Designing a nanobody against a Mesorhizobium DUF5615 protein

The target is a DUF5615 domain-containing protein from an unclassified Mesorhizobium, possibly just one domain of it: MLKLMLDENISPALNKPLWEMQVDTTSTRDRNMLKAGDHEVWKVAQDEDRSVVTINYGDFERLARLTPRHAGLVIIPSGRGRDGQLKLIQSVVESVRAENAVLPSFRGRVFKISEDGTISVEQTPDPQAARVALRVVS

The starting nanobody, numbered sequentially like the target, is: QVQLVESGGGLVQAGGSLRLSCAASGFTSGGFEMYWYRQAPGKEREWVAAISQSGGSPEYADSVKGRFTISRDNAKNTVYLQMNSLKPEDTAVYYCYVSYRGSYWGQGTQVTVSA

Predicted starting complex, target first:
């Protein structure tokens, strides 16, 4: 099941419609983490295999670059109400499920949604996998 | 390791009631959120209810709101689903789900509601 952690700038009212889509969704508000730093939120999200959803890439984008094989990061535009946020998150969930209906995953990827709704995906490099491959060749 | 055991399913007439239980074990710390899902023959699995660690914020699918009540007993690590005013469309296998360092499902319990 796909899993999300909604950052404080994402409406916690999205939990129910996402649960109806079979997306395991929680938020920093539900976890009493509104005063927590991004590093703490990121650690909990990784421990639980949850993609973080945020309107602001702040420290999360840096944390993703430092965490090969992370659980995923979704960055959506600011200035959207609850329904606008839901539509954008739904589009990412649908896109990921269309890629692999059996084992859909956000893992290791940063999803950036532009103002026009276009989804841009960046794979975080895994230096560990590259180093293992070089040892086998040599 | 985390184990979930559902019980309380069975055959019941429309308008009747059943109480499902989900006993959870294998947690090393803290609470967890617990969910009920159901799957009817030939349909996709659907979410039914959710309950927070504290039990203070239950949520329900619109199709069961007012008829079903989710509750938990943290001393027993058990979650309950009280199902009242049952309808034939409630016929399904009911699954307990927990998200705790992974995704854990029970084996399911059959609920059959006859007209």

All structures and binding outcomes here come from computed predictions, not measurements.

Problem: Assess whether Gly55 to Ile with Tyr100 to Ser damages binding.

Solution: It doesn't; predicted binding improves, and this candidate becomes the parent sequence. Position 55 in CDR2 has no steady contact either way. In CDR3, Ser100 grazes target Lys3 and Glu48 where tyrosine had no lasting contact, and binder Arg101 settles against target Asp47. A smaller residue may let the loop approach, though the substitutions arrive together.

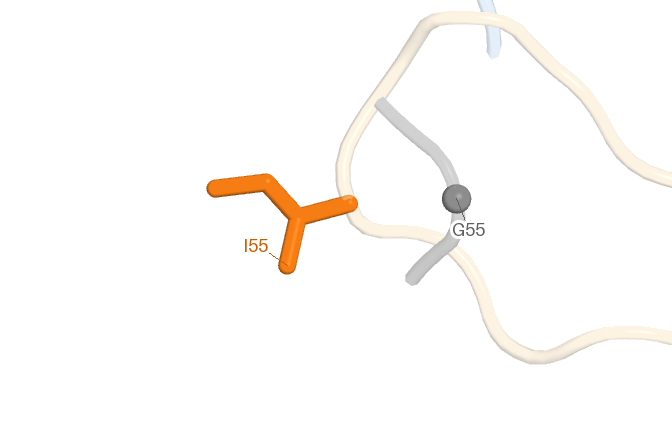
Gly55 to Ile, with the old side chain gray, the new one orange and no target residue (otherwise blue) close enough to draw. Each close-up shows one of several predicted models, with close polar atoms joined by dashes; only those that persist from model to model count as bonds in the text.

Problem: Does Glu33 to Ser give better affinity than the parent sequence has?

Solution: No, predicted affinity is poorer. This CDR1 glutamate forms a hydrogen bond to target Thr26 and a salt bridge with target Arg31. Serine, short and uncharged, keeps neither.

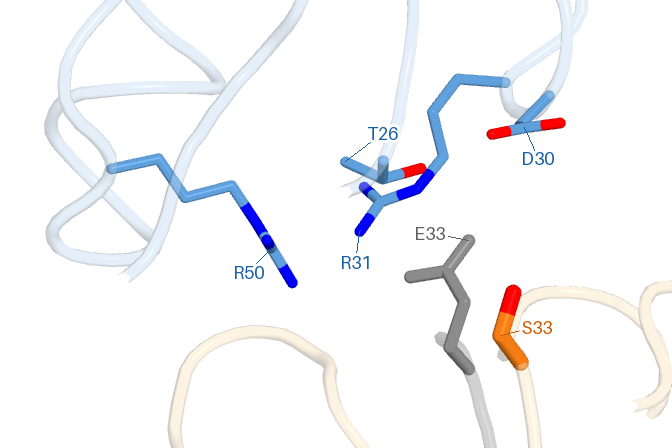
Glu33 to Ser, with target Thr26, Asp30, Arg31 and Arg50.

Problem: Verdict on Glu33 to Tyr?

Solution: Strongly beneficial in the prediction, and carried forward. Tyrosine gives up glutamate's contacts but lies against target Trp19 and Asp30, hydrogen bonding to the latter. Binder Phe32 also comes to rest on target Arg31, the backbone hydrogen bond with target Gln22 passes from binder Arg45 to Trp47, and binder Ser103 loses its bond to target Lys3. A ring with a polar tip seems well suited to a patch combining tryptophan and aspartate.

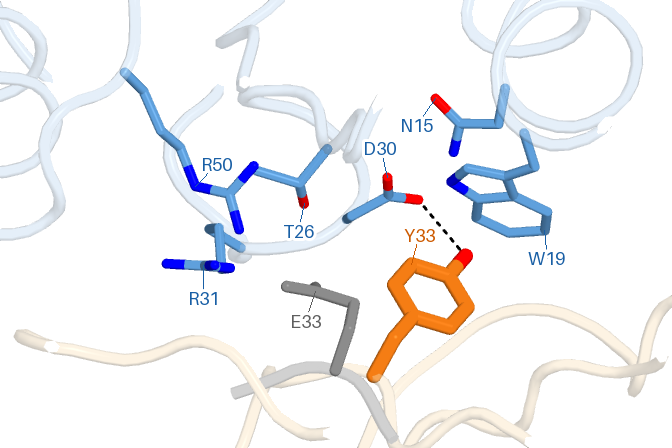
Glu33 to Tyr, with target Trp19, Thr26, Asp30 and Arg31.

Problem: Suppose Ser54 to Ile and Arg101 to Tyr are introduced. What happens to binding?

Solution: It is predicted to weaken greatly, with no reliable placement on the target. Ser54 in CDR2 only brushes target Asp30, whereas Arg101 forms a salt bridge with target Asp47. Losing that charge pair is a plausible cause, but isoleucine could contribute.

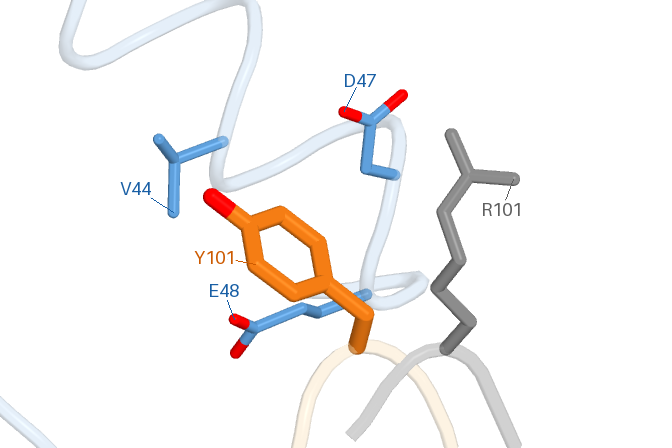
Arg101 to Tyr, overlaid on the parent pose, with target Val44, Asp47 and Glu48.

Problem: Would Phe32 to Tyr with Gln53 to Ser count as affinity maturation?

Solution: No, predicted affinity stays flat, and the parent sequence stands. Phe32 rests against target Arg31 and Glu48; tyrosine keeps the first contact and hydrogen bonds to Glu48. Position 53 stays unengaged, and binder Ser103 regains target Lys3. Extra hydrogen bonds need not pay, perhaps because they replace bonds to water.

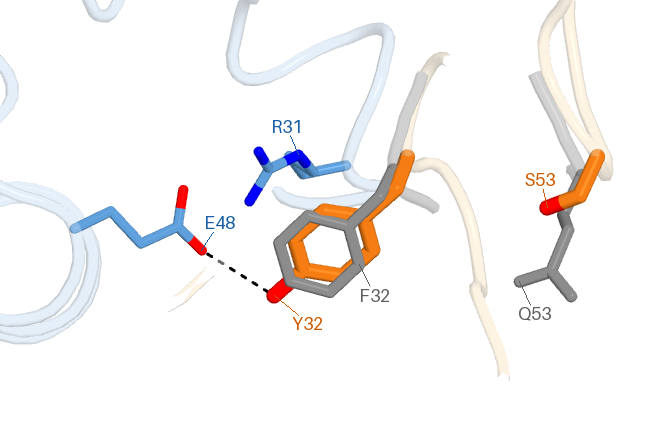
Phe32 to Tyr and Gln53 to Ser, with target Arg31 and Glu48.

Problem: Would Gly30 to Ser make the binder better?

Solution: Probably not; predicted binding looks unchanged, and Gly30 stays. Neither residue makes a lasting target contact from this CDR1 position.

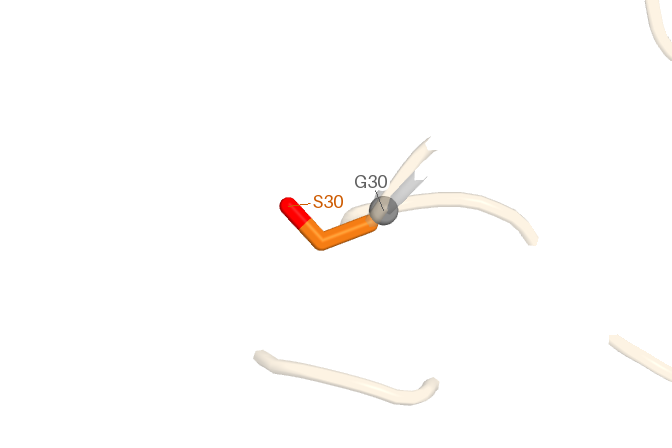
Gly30 to Ser, with no target residue close enough to draw.

Problem: Assess whether Gly30 to Ser with Phe32 to Tyr damages binding.

Solution: It doesn't; predicted binding is stable, and the parent sequence is retained. Ser30 remains idle. Tyr32 preserves the packing against target Arg31 and Glu48 and hydrogen bonds to Glu48, while binder Ser103 again bonds to target Lys3. Either ring seems adequate at position 32.

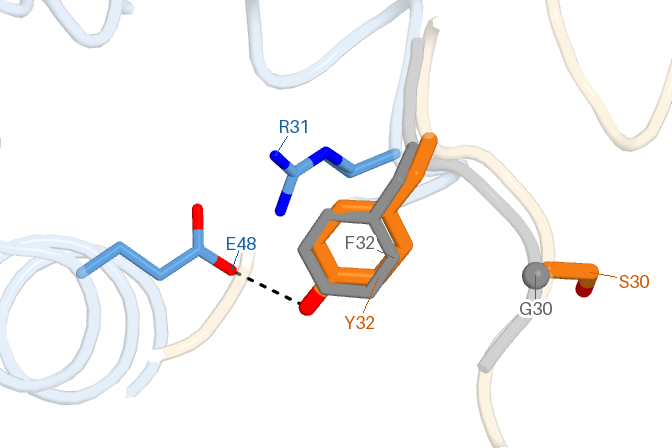
Phe32 to Tyr and Gly30 to Ser, with target Arg31 and Glu48.

Problem: Do Tyr33 to Arg and Ala50 to Arg give better affinity?

Solution: No, predicted affinity is far poorer, and the binding mode becomes uncertain. Tyr33 and CDR2's Ala50 both sit against target Trp19. Long, charged side chains may crowd that patch, though their separate effects are unknown.

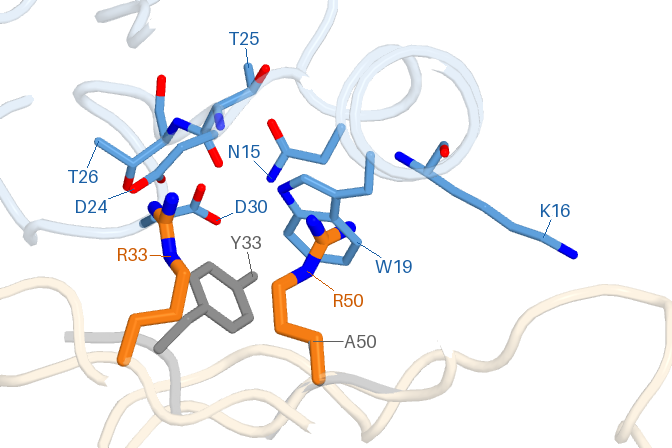
Tyr33 to Arg and Ala50 to Arg, overlaid on the parent pose, with target Lys16, Trp19 and Asp30.

Problem: Verdict on Tyr33 to Thr, Ile55 to Gly and Gly102 to Arg?

Solution: Severely detrimental in the prediction, leaving no dependable complex. In the parent sequence, Ile55 now joins Tyr33 against target Asp30, and CDR3's Gly102 skims target Lys3. The candidate strips bulk from the first site and puts a positive charge near the lysine; either could hurt.

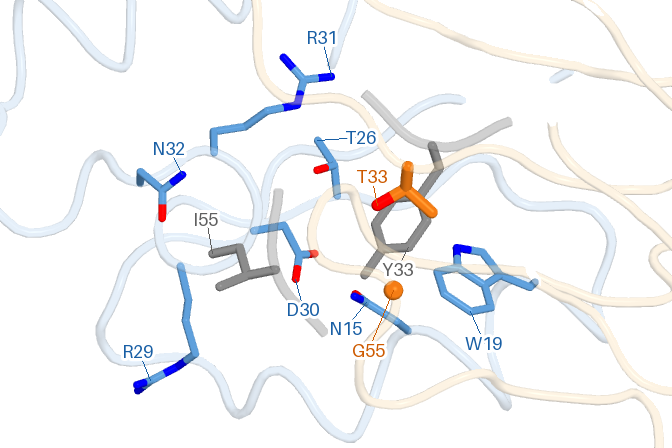
Tyr33 to Thr and Ile55 to Gly, with target Trp19, Asp30 and Arg31.

Problem: Suppose Tyr33 to Pro is introduced. What happens to binding?

Solution: It is expected to weaken sharply, with no convincing pose. Proline has neither the aromatic face that meets target Trp19 nor the hydroxyl available to target Asp30, and it may also distort the binder's backbone.

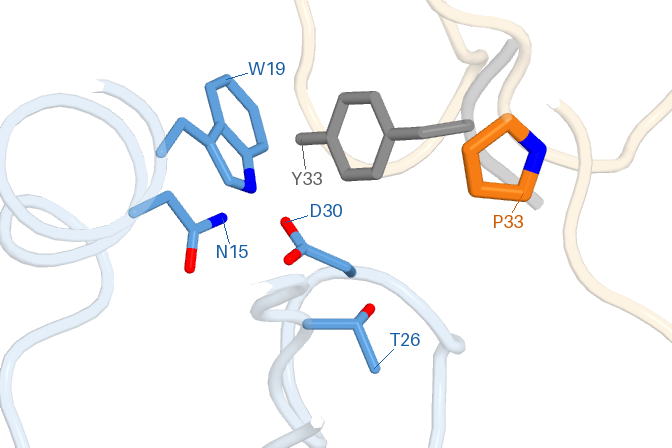
Tyr33 to Pro, overlaid on the parent pose, with target Trp19, Thr26 and Asp30.

Problem: Would Tyr33 to Arg, Tyr35 to Arg and Tyr97 to Met count as affinity maturation?

Solution: No, predicted affinity erodes badly, and docking is unreliable. Like Tyr33, CDR1's Tyr35 touches target Trp19, while CDR3's Tyr97 lies against target Met1 and Asp24. Both Tyr35 and Tyr97 hydrogen bond to Asp24. Flexible replacements probably cannot reproduce this aromatic surface.

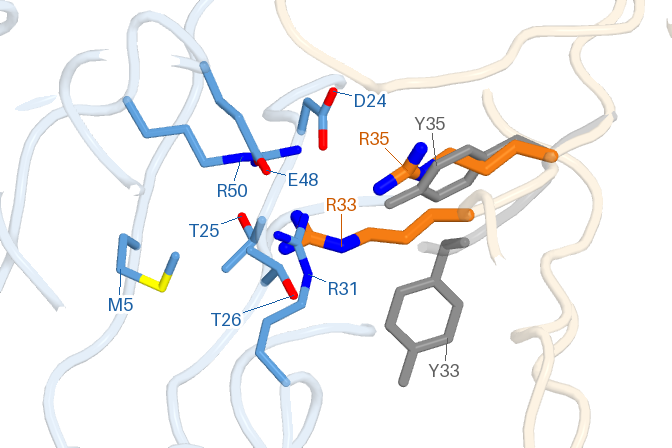
Tyr33 to Arg and Tyr35 to Arg, overlaid on the parent pose, with target Asp24, Thr26 and Arg31.

Problem: Would Phe32 to Val, Tyr33 to Phe and Tyr97 to Phe make the binder better?

Solution: Probably not; predicted binding looks much worse. The binder shifts, positions 32 and 33 lose their contacts, and Phe97 meets target Pro125 instead of Met1 and Asp24. The hydroxyls may anchor the binder to target Asp30 and Asp24, but losing the ring at position 32 clouds that inference.

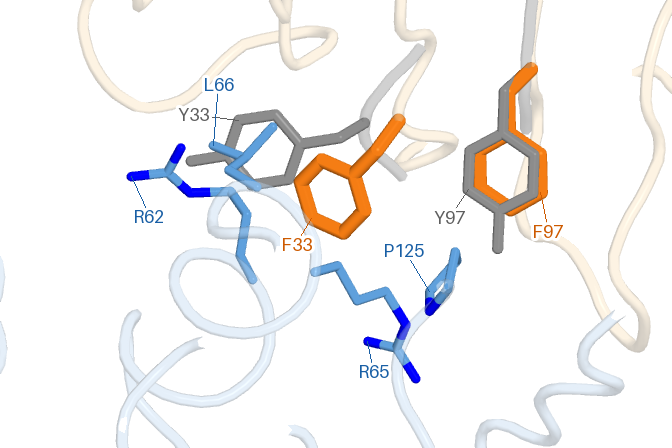
Tyr33 to Phe and Tyr97 to Phe in the new pose, with target Arg62, Arg65, Leu66 and Pro125.

Problem: Assess whether Tyr33 to His, Arg101 to Asn and Ser103 to Tyr damage binding.

Solution: They do; predicted binding suffers heavily, and no trustworthy arrangement emerges. Histidine may fall short of target Asp30, asparagine cannot form a salt bridge with target Asp47, and tyrosine adds bulk where CDR3's Ser103 grazes target Lys3. Any could be responsible.

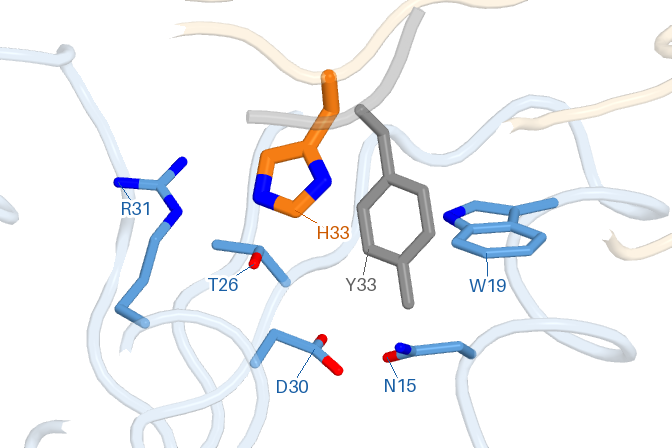
Tyr33 to His, overlaid on the parent pose, with target Trp19, Asp30 and Arg31.

Problem: Do Tyr35 to Glu and Ser100 to Thr give better affinity?

Solution: No, predicted affinity is much poorer, with the binder's position unresolved. Glutamate removes a ring from target Trp19 and may repel target Asp24. Threonine adds a methyl where Ser100 skims target Lys3, Asp47 and Glu48, a subtler change that could also matter.

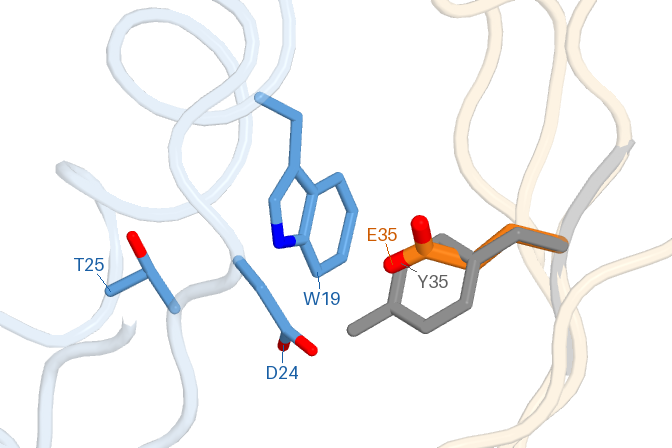
Tyr35 to Glu, overlaid on the parent pose, with target Trp19, Asp24 and Thr25.

Problem: Verdict on Arg101 to Met with Ser103 to Glu?

Solution: Very detrimental in the prediction, without a credible complex. Methionine offers length but no charge for target Asp47. Glutamate could in principle pair with target Lys3, which Ser103 brushes, but evidently provides no rescue.

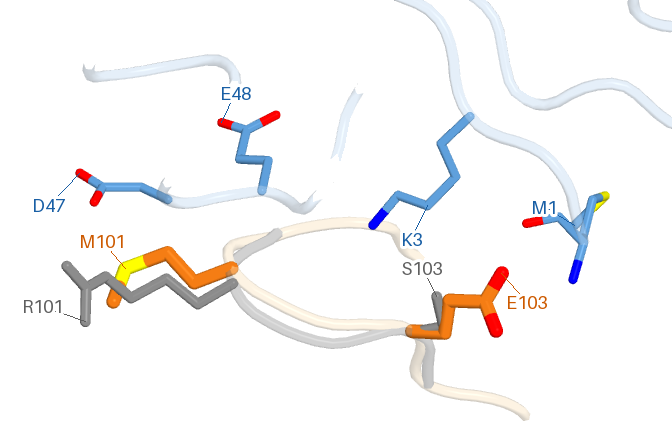
Arg101 to Met and Ser103 to Glu, overlaid on the parent pose, with target Lys3, Asp47 and Glu48.

Problem: Suppose Tyr35 to Trp, Ser52 to Asn and Gln53 to Ser are introduced. What happens to binding?

Solution: It is predicted to improve, and all three are carried forward. Trp35 keeps contact with target Trp19 but drops the hydrogen bond to target Asp24. In CDR2, Asn52 newly grazes target Asp30, and position 53 stays unengaged. Binder Ser103 regains target Lys3, and the bond with target Gln22 returns from binder Trp47 to Arg45. The broader ring may fit better, but its share of the gain is unknown.

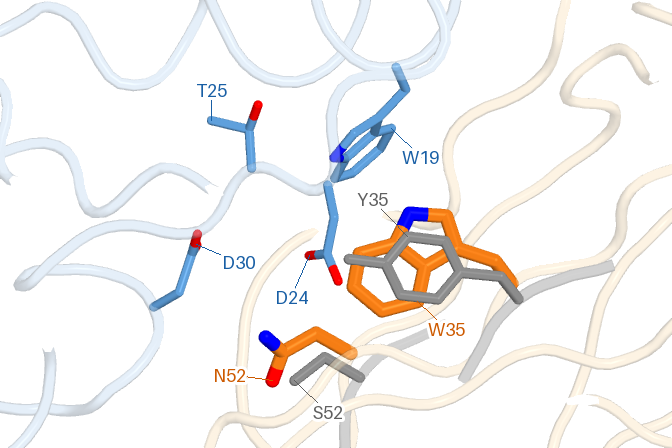
Tyr35 to Trp and Ser52 to Asn, with target Trp19, Asp24 and Asp30.

Problem: Would Ser100 to Tyr count as affinity maturation?

Solution: No, predicted affinity erodes steeply. Ser100 now makes a backbone hydrogen bond with target Lys3, while tyrosine holds no steady contact. Bulk presumably pushes the loop away, which suggests serine also helped in the first candidate.

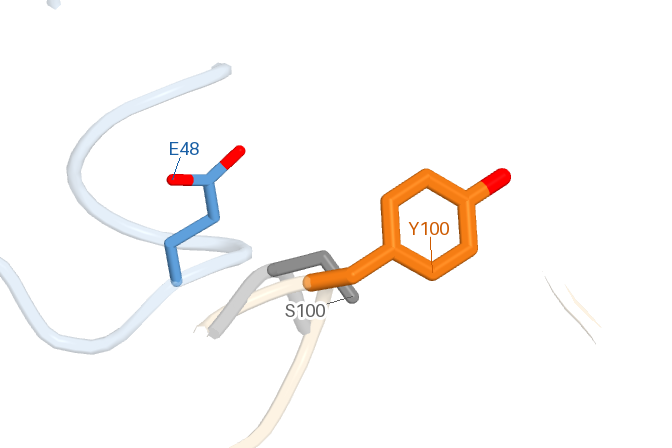
Ser100 to Tyr, with target Glu48.

The best design carries Glu33 to Tyr, Tyr35 to Trp, Ser52 to Asn, Gln53 to Ser, Gly55 to Ile and Tyr100 to Ser. It is predicted to bind far better than the starting nanobody, with a confidently modelled interface: QVQLVESGGGLVQAGGSLRLSCAASGFTSGGFYMWWYRQAPGKEREWVAAINSSIGSPEYADSVKGRFTISRDNAKNTVYLQMNSLKPEDTAVYYCYVSSRGSYWGQGTQVTVSA

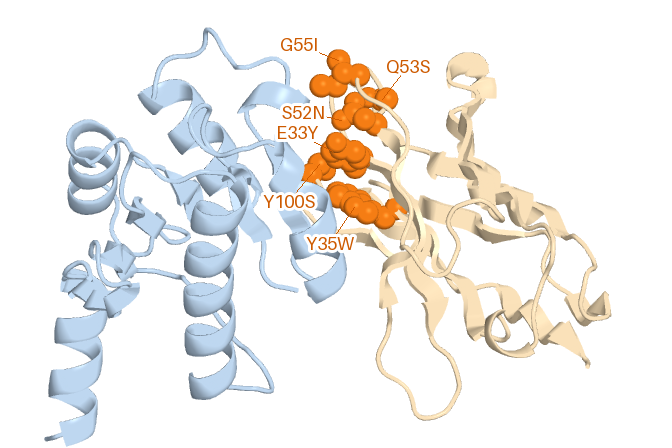
The final complex, with the target pale blue, the binder pale orange and substituted side chains as orange spheres.

The predictions favor aromatic cover for target Trp19, from tyrosine at binder position 33, which also bonds to target Asp30, and tryptophan or tyrosine at 35. Either phenylalanine or tyrosine at 32 suits target Arg31. In CDR3, they favor serine at 100 beside target Lys3 and, on evidence from combined substitutions only, Tyr97 for target Met1 and Asp24 and Arg101 for target Asp47.

Other binder contacts go untested: Tyr37 and Trp105 with target Met1, Trp47 and Glu59 with target Trp19, Asp62 with target Lys16, and Ser99 with target Asp24 and Arg50. The predictions argue against replacing Tyr33 or putting a bulky ring at 100, and more tentatively against charges at 35 or 50 and removing the charge at 101.